Side-chain replacements in a nanobody designed against acyl-coenzyme A thioesterase 13

The target was acyl-coenzyme A thioesterase 13 from Coccoidea.

Target sequence: MDVVNGSNGVASTSANDSTETVKKVMKKLVEANKHDRIFEKLQVISAGDGKFVGELVIEPEHTNIYGFLHGGFIASLVDVCGSVAMGTHANKGNGVSVDLNISFLNPGPLNETIVIETNTIKVGRTLGFVETEIRSKASGKIIAKGSLTKHVQDSDKYSMITA

Starting nanobody, numbered sequentially along the chain: QVQLQESGGGLVQPGGSLTLSCAASGYDISKSEIGWFRQAPGKENEGVAAIVISSGRTTYADSVKGRFTISRDNAKDTVYLRMNSLKPEDTAIYYCASRELYLPLLPPEIYWGQGTQVTVSS

The two are predicted to dock like this:
């Protein structure tokens, strides 16, 4: 397969290899019972190679006072899904958010299913750039677009015995 | 559940050699750093040697450089610490530890083995 345009020897970092890892990460974030517990009902559809796709049915805890997807929750989705996606690109998900930008384009009504699609644009030595699009599954309308810049750290930069 | 099992400890004379093994079960160590720590009576736990499984990159404490060698056998999910030129001050309980490297967003968790005694004495 290496000679034929497919990759038979695809590394363990393929989308299929990372989906179960990302499900484990999300479960642990929820179980910590902090802010990220709000992602309890987020379904991980696929993840790997710097990409993430998730789905969520909008329920009351995700909405603002008017019953639409809360802008702050959208920001949380962009931040966390972006961080997870980038972590699957070059194993660089540990770091801090530097810039988060969100355009709110259409409302997300209660009971609608949203699709969160996240793509890593570039990961340099110190900064990673990730973009997220949130759409209604039924209508295809874009609810929000977001970008995330993170200061990145290599997970293996420092040995466990020199810390 | 992750389990690390050390073996190969024992009593050895100064200048002798031992090889410790750390076998992982319930766990694919390919995405981890595996290390050895030791604790002598009345002393703090100290790092000895570590290896990043994916790259083979090794790190050693200054006190063991040139005497100890860490290596891996990926087929057996096992890491070895070959200890040569042993000294009485190497006497300690040796613990294997594992740190996952590629788990985004989460703080690193370190999983510990139960320890194996190494005693260097005549």
């Amino acid at each position: 397969m290496d000679v034929v345009n497919g990759s038979n020897g695809v590394a363990s970092t393929s989308a299929n290899d990372s989906t179960e890892t990302v499900k484990k990460v999300m479960k642990k974030l929820v179980e910590a019972n902090k802010h990220d517990r709000i992602f309890e009902k987020l379904q991980v559809i696929s993840a790997g190679d710097g990409k993430f796709v998730g789905e969520l049915v909008i329920e009351p805890e995700h909405t603002n006072i008017y019953g639409f997807l809360h802008g702050g929750f959208i920001a949380s989705l962009v931040d966390v899904c972006g961080s997870v996606a980038m972590g699957t690109h070059a194993n660089k998900g540990n770091g801090v958010s530097v810039d988060l930008n969100i355009s709110f384009l259409n409302p997300g009504p209660l009971n609608e299913t949203i699709v969160i699609e996240t793509n890593t644009i570039k990961v340099g030595r110190t900064l990673g750039f990730v973009e997220t699009e949130i759409r209604s599954k039924a209508s295809g309308k874009i609810i929000a677009k977001g970008s995330l810049t993170k200061h990145v750290q290599d997970s293996d930069k420092y040995s466990m015995i020199t810390a | 559940q992750v389990q690390l099992q050390e073996s190969g400890g024992g009593l050895v004379q100064p200048g002798g050699s031992l090889t410790l093994s750390c076998a992982a079960s319930g766990y694919d160590i390919s995405k981890s750093e595996i290390g050895w720590f030791r604790q002598a009576p009345g002393k703090e736990n100290e790092g000895v040697a570590a290896i990043v499984i994916s790259s083979g990159r090794t790190t050693y404490a200054d006190s063991v450089k040139g005497r100890f060698t860490i290596s891996r056998d990926n087929a057996k999910d096992t890491v070895y610490l070959r200890m040569n030129s042993l000294k009485p001050e190497d006497t300690a309980i040796y613990y294997c530890a594992s740190r996952e490297l590629y788990l985004p967003l989460l703080p690193p968790e370190i999983y510990w083995g139960q320890g194996t005694q190494v005693t260097v004495s005549s």

All structures and binding effects described here are computed predictions, and none was measured.

(1) The variant combining K31Y in CDR1 with R99I and L101K in CDR3 scored above the starting design and became the parent. K31 had only grazed the target, whereas Y31 hydrogen-bonded to target S18 and packed against T21, a pairing suited to a ring with a polar tip. I99 kept the arginine's contact with target M160 but lost its hydrogen bond to the Y158 backbone. K101 now bonded to that backbone, giving up the leucine's contacts with target S155 and D156. Elsewhere, binder D28 and S54 gained hydrogen bonds to target T21 and N91, respectively, while binder R57 lost its bond to the D156 backbone. This comparison alone could not apportion the gain among the replacements.

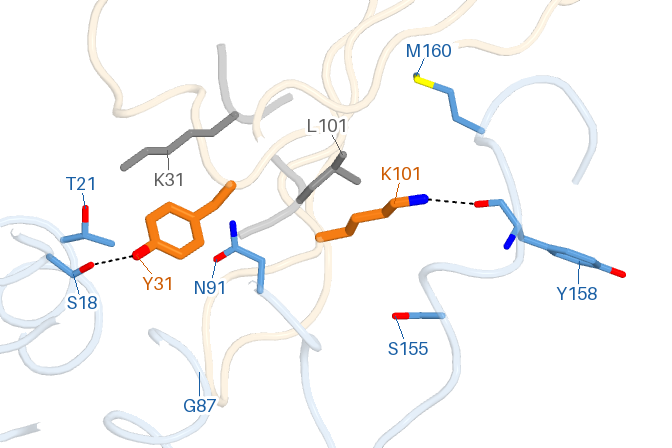
L101K and K31Y near target S18, T21, S155 and Y158, with old side chains in gray, new ones in orange and target residues in blue. Throughout, dashed lines are the polar contacts of just the one model drawn; a bond that most other predictions lack is treated as absent in the text.

(2) A50Y, in CDR2, came out behind the parent in the prediction. The alanine had packed against target M160. The tyrosine instead lay against S159 and I161 and hydrogen-bonded to S159, while binder E33 lost its contacts with S159 and its bond to the M160 backbone. The larger side chain probably displaced the glutamate's interactions, at a cost that its own contacts did not repay.

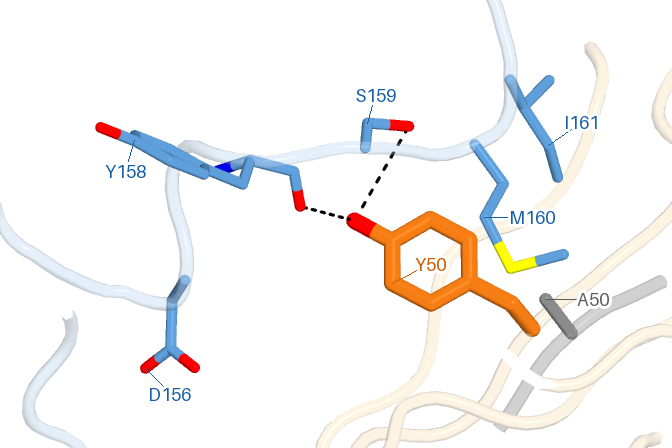
A50Y beside target S159, M160 and I161.

(3) Together, D28S, Y31R and G35T in CDR1 were predicted to be severely damaging. In the parent, D28 and Y31 had engaged target T21 and S18, and G35 had lain at the margin of M160. No reliable binding pose emerged, so new contacts could not be assessed. Disruption of the CDR1 hydrogen bonds or crowding by the branched threonine could each have contributed, and the parent was retained.

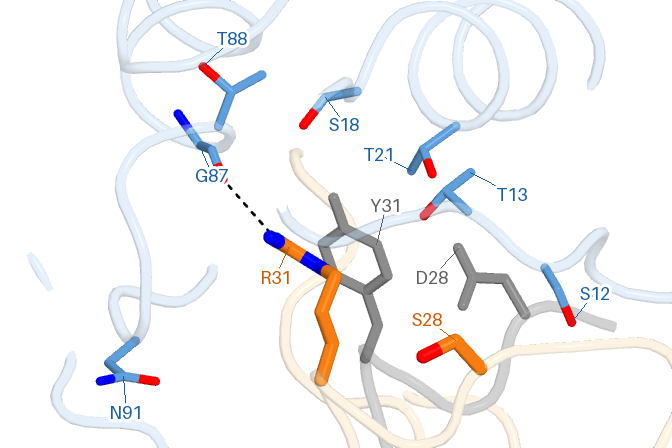
Y31R and D28S with target S18, T21 and T88.

(4) A variant carrying S54P in CDR2 and L103Y and Y111N in CDR3 scored far below the parent. S54 had hydrogen-bonded to target N91, L103 had packed against V25, and Y111 had made only a glancing contact with K28. Proline removed a hydroxyl and restricted the backbone, while tyrosine introduced a larger, more polar group at a hydrophobic contact. With the variant's position on the target uncertain, neither explanation could be singled out.

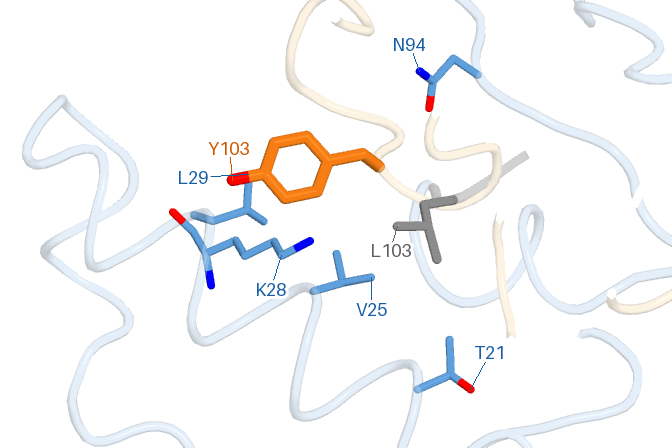
L103Y near target V25, K28 and L29.

(5) The single CDR1 replacement E33R fell far behind in the prediction and yielded no dependable pose. E33 had packed against target S159 and M160 and hydrogen-bonded to both S159 and the M160 backbone. Arginine is longer, carries the opposite charge and donates hydrogen bonds where glutamate accepts them. The result suggested that this loop of the target required an acceptor of about glutamate's size.

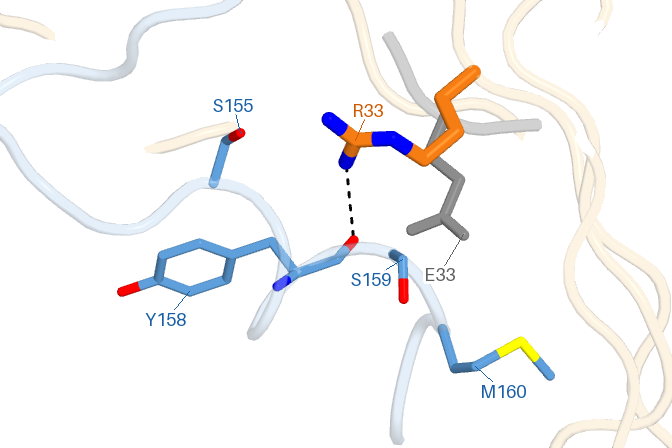
E33R beside target Y158, S159 and M160.

(6) L106P, in CDR3, was predicted to be highly damaging. The leucine had covered target V25, K28 and L29 on a helix, and its backbone had hydrogen-bonded to N94. Proline has less nonpolar reach, lacks a backbone NH and constrains the shape of a loop. Both packing and loop geometry may therefore have suffered, although the variant could not be placed on the target with confidence.

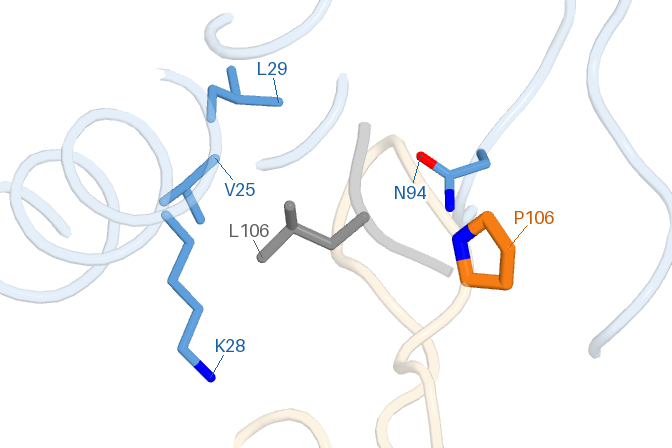
L106P, overlaid on the parent's pose, with target V25, K28, L29 and N94.

(7) With Y31L in CDR1, the design scored far below the parent and had no well-defined binding mode. Leucine offered a hydrophobic surface but could not reproduce the tyrosine's hydrogen bond to target S18 or present a flat ring to T21. Nonpolar bulk alone appeared insufficient at this position.

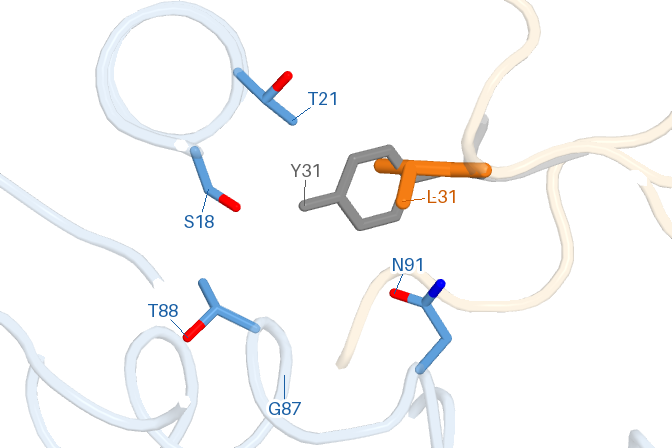
Y31L, superimposed on the parent's pose, near target S18 and T21.

(8) Y31K, which restored the starting residue, came out behind the parent in the prediction. The lysine merely brushed target G87, the contacts with S18 and T21 disappeared, and binder D28 lost its hydrogen bond to T21. New bonds from binder R57 and K101 to the backbone of target D156 and S155 evidently did not compensate. This reversion isolated a contribution of Y31 to the first variant's gain. The contacts did not explain why lysine was less harmful than leucine.

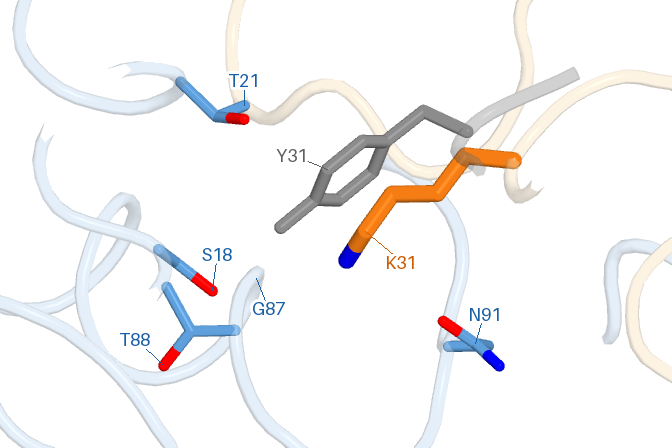
Y31K with target S18, T21 and G87.

(9) Combining E33P in CDR1 with Y102R and Y111F in CDR3 was predicted to be strongly damaging, and no credible pose was obtained. Proline removed the carboxylate that had engaged target S159 and M160. Arginine replaced a tyrosine that had packed against target N91 and hydrogen-bonded to D156, while position 111 had been peripheral. The loss of E33 was a plausible cause given variant 5, but its share could not be separated.

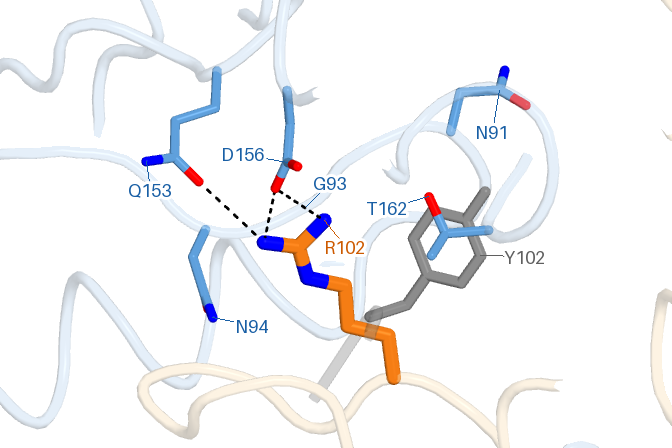
Y102R near target N91, N94 and D156.

(10) R57S in CDR2, together with K101L and Y102G in CDR3, scored far below the parent. R57 had made no persistent contact with the target. Leucine at 101 could not supply the lysine's hydrogen bond to the target Y158 backbone, and glycine at 102 removed the side chain that had engaged N91 and D156. Stripping these neighbouring residues of their polar groups may have loosened CDR3, but the pose was too uncertain to show this.

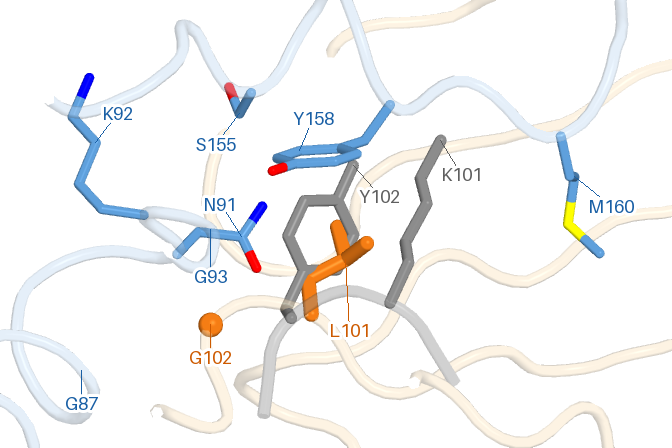
Y102G and K101L with target N91, S155 and Y158.

(11) The CDR3 replacement Y102F came out far behind in the prediction, without a trustworthy pose. Phenylalanine preserved the ring that had packed against target N91 and removed only the hydroxyl, the likely donor to D156. So large an effect from so small a change suggested that the polar tip mattered at this site. Its loss might also have contributed in variants 9 and 10.

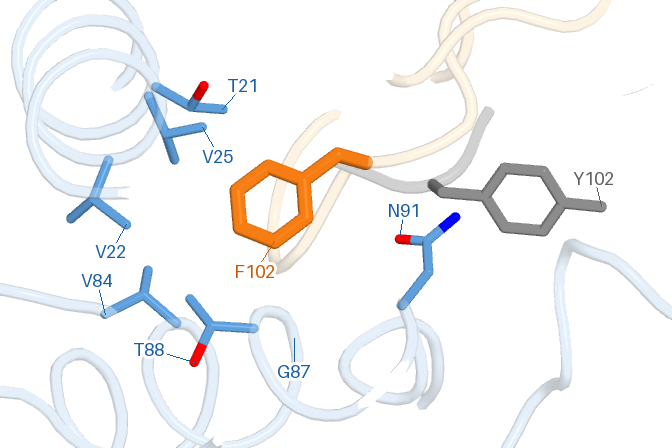
Y102F with target V25, G87, T88 and N91.

(12) S30R, in CDR1, was predicted to be advantageous, and this variant became the parent. The serine had scarcely reached target N91. The arginine formed hydrogen bonds to target S18 and to the backbone of A15 and D17, where a loop leads into a helix. Its length and multiple donor groups probably suited the backbone carbonyls there. The adjacent binder residue Y31 also gained packing against target T88 and A90, so part of the benefit may have come from better seating of CDR1.

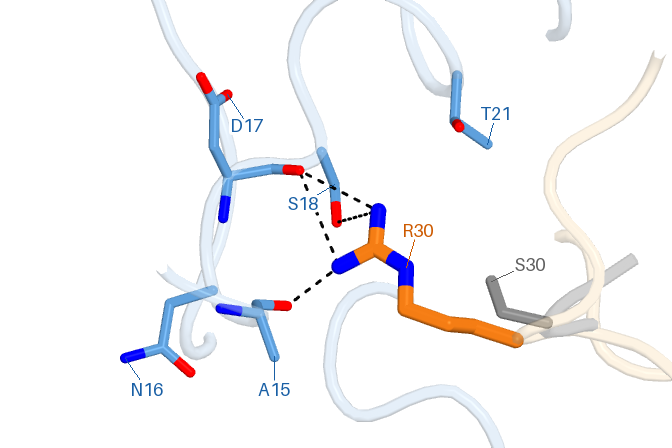
S30R beside target A15, D17 and S18.

(13) The variant with Y31E in CDR1, A50R in CDR2 and I99Y in CDR3 scored far below the new parent and could not be positioned reliably. Y31E removed the ring that had contacted target S18, T21, T88 and A90. The other replacements enlarged two residues that had packed against target M160, and A50R also brought a charge next to the nonpolar I161. The outcome was consistent with the earlier losses at positions 31 and 50, without isolating any replacement.

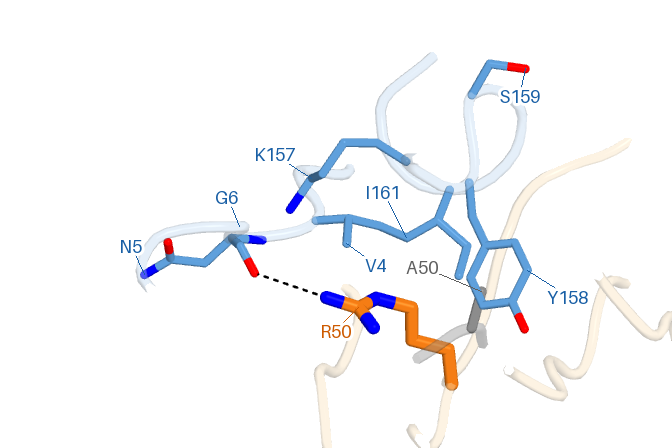
A50R near target Y158, S159 and I161.

(14) L106S, in CDR3, came out behind the parent in the prediction. The leucine's packing against target V25, K28 and L29 and its backbone bond to N94 gave way to marginal contacts with V25 and N94. Binder L103 gained a backbone bond to N94, but binder E100 lost its salt bridge to target K24, P104 lost V25 and Y31 lost A90. Together with the proline result, this suggested that a sizeable nonpolar side chain at 106 helped hold CDR3 against the helix.

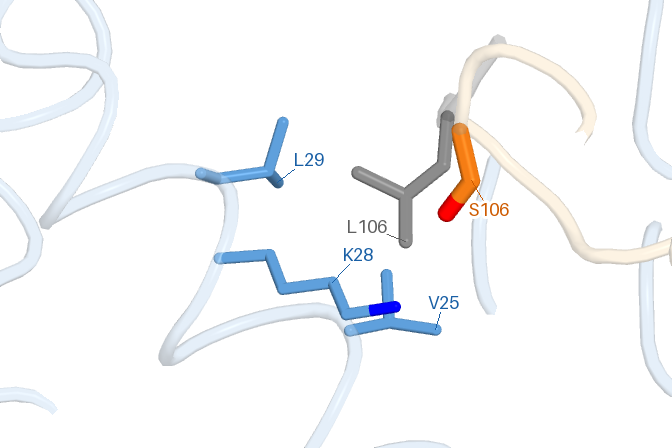
L106S against target V25, K28 and L29.

(15) R30D in CDR1, S55T in CDR2 and K101L in CDR3 were jointly predicted to be very damaging, leaving the binding mode unresolved. Aspartate could not donate the arginine's hydrogen bonds to the target backbone and might have been repelled by D17. Leucine again removed the amine that had reached the target Y158 backbone, whereas S55 had only skirted N91 and D156. The individual effects remained unknown, and the parent was kept.

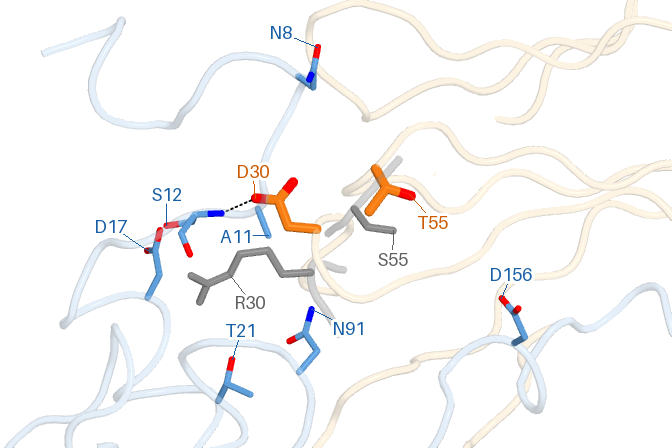
R30D and S55T with target D17, T21, N91 and D156.

The best design was variant 12, which carried S30R, K31Y, R99I and L101K. It scored far above the starting design, and its interface was predicted with moderate confidence.

Final nanobody sequence: QVQLQESGGGLVQPGGSLTLSCAASGYDIRYSEIGWFRQAPGKENEGVAAIVISSGRTTYADSVKGRFTISRDNAKDTVYLRMNSLKPEDTAIYYCASIEKYLPLLPPEIYWGQGTQVTVSS

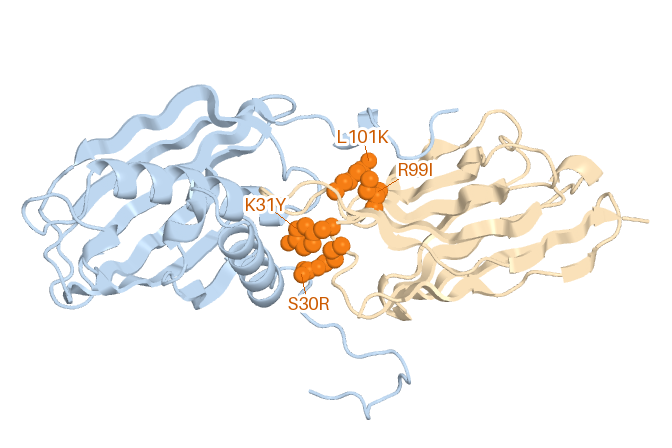
The final complex, with the target in pale blue, the binder in pale orange and side chains that differ from the start as orange spheres.

Overall, the predictions favored a nonpolar CDR3 segment flanked by specific polar contacts. Binder L103, P104, L105 and L106 covered the helical surface around target V25, L29, V80 and V84, with salt bridges from binder E100 and E109 to target K24 and K28 alongside. Within that segment, only L106 was tested alone, and leucine was preferred to serine and proline. In CDR1, the predictions favored a long hydrogen-bond donor at 30 for target A15, D17 and S18, and tyrosine at 31 for S18, T21, T88 and A90. Binder 102 likewise did best as tyrosine, packed against target N91 and bonded to D156.

At the target's S159–I161 loop, the preferred arrangement was glutamate at binder 33 and a small residue at 50, with binder F37, T59 and I99 packing around them. I99 and K101 were carried forward, but their separate benefits were not established. The changes to avoid, according to the predictions, were arginine at 33, added bulk at 50, loss of the tyrosine at 31 or of its hydroxyl at 102, and a small polar residue or proline at 106.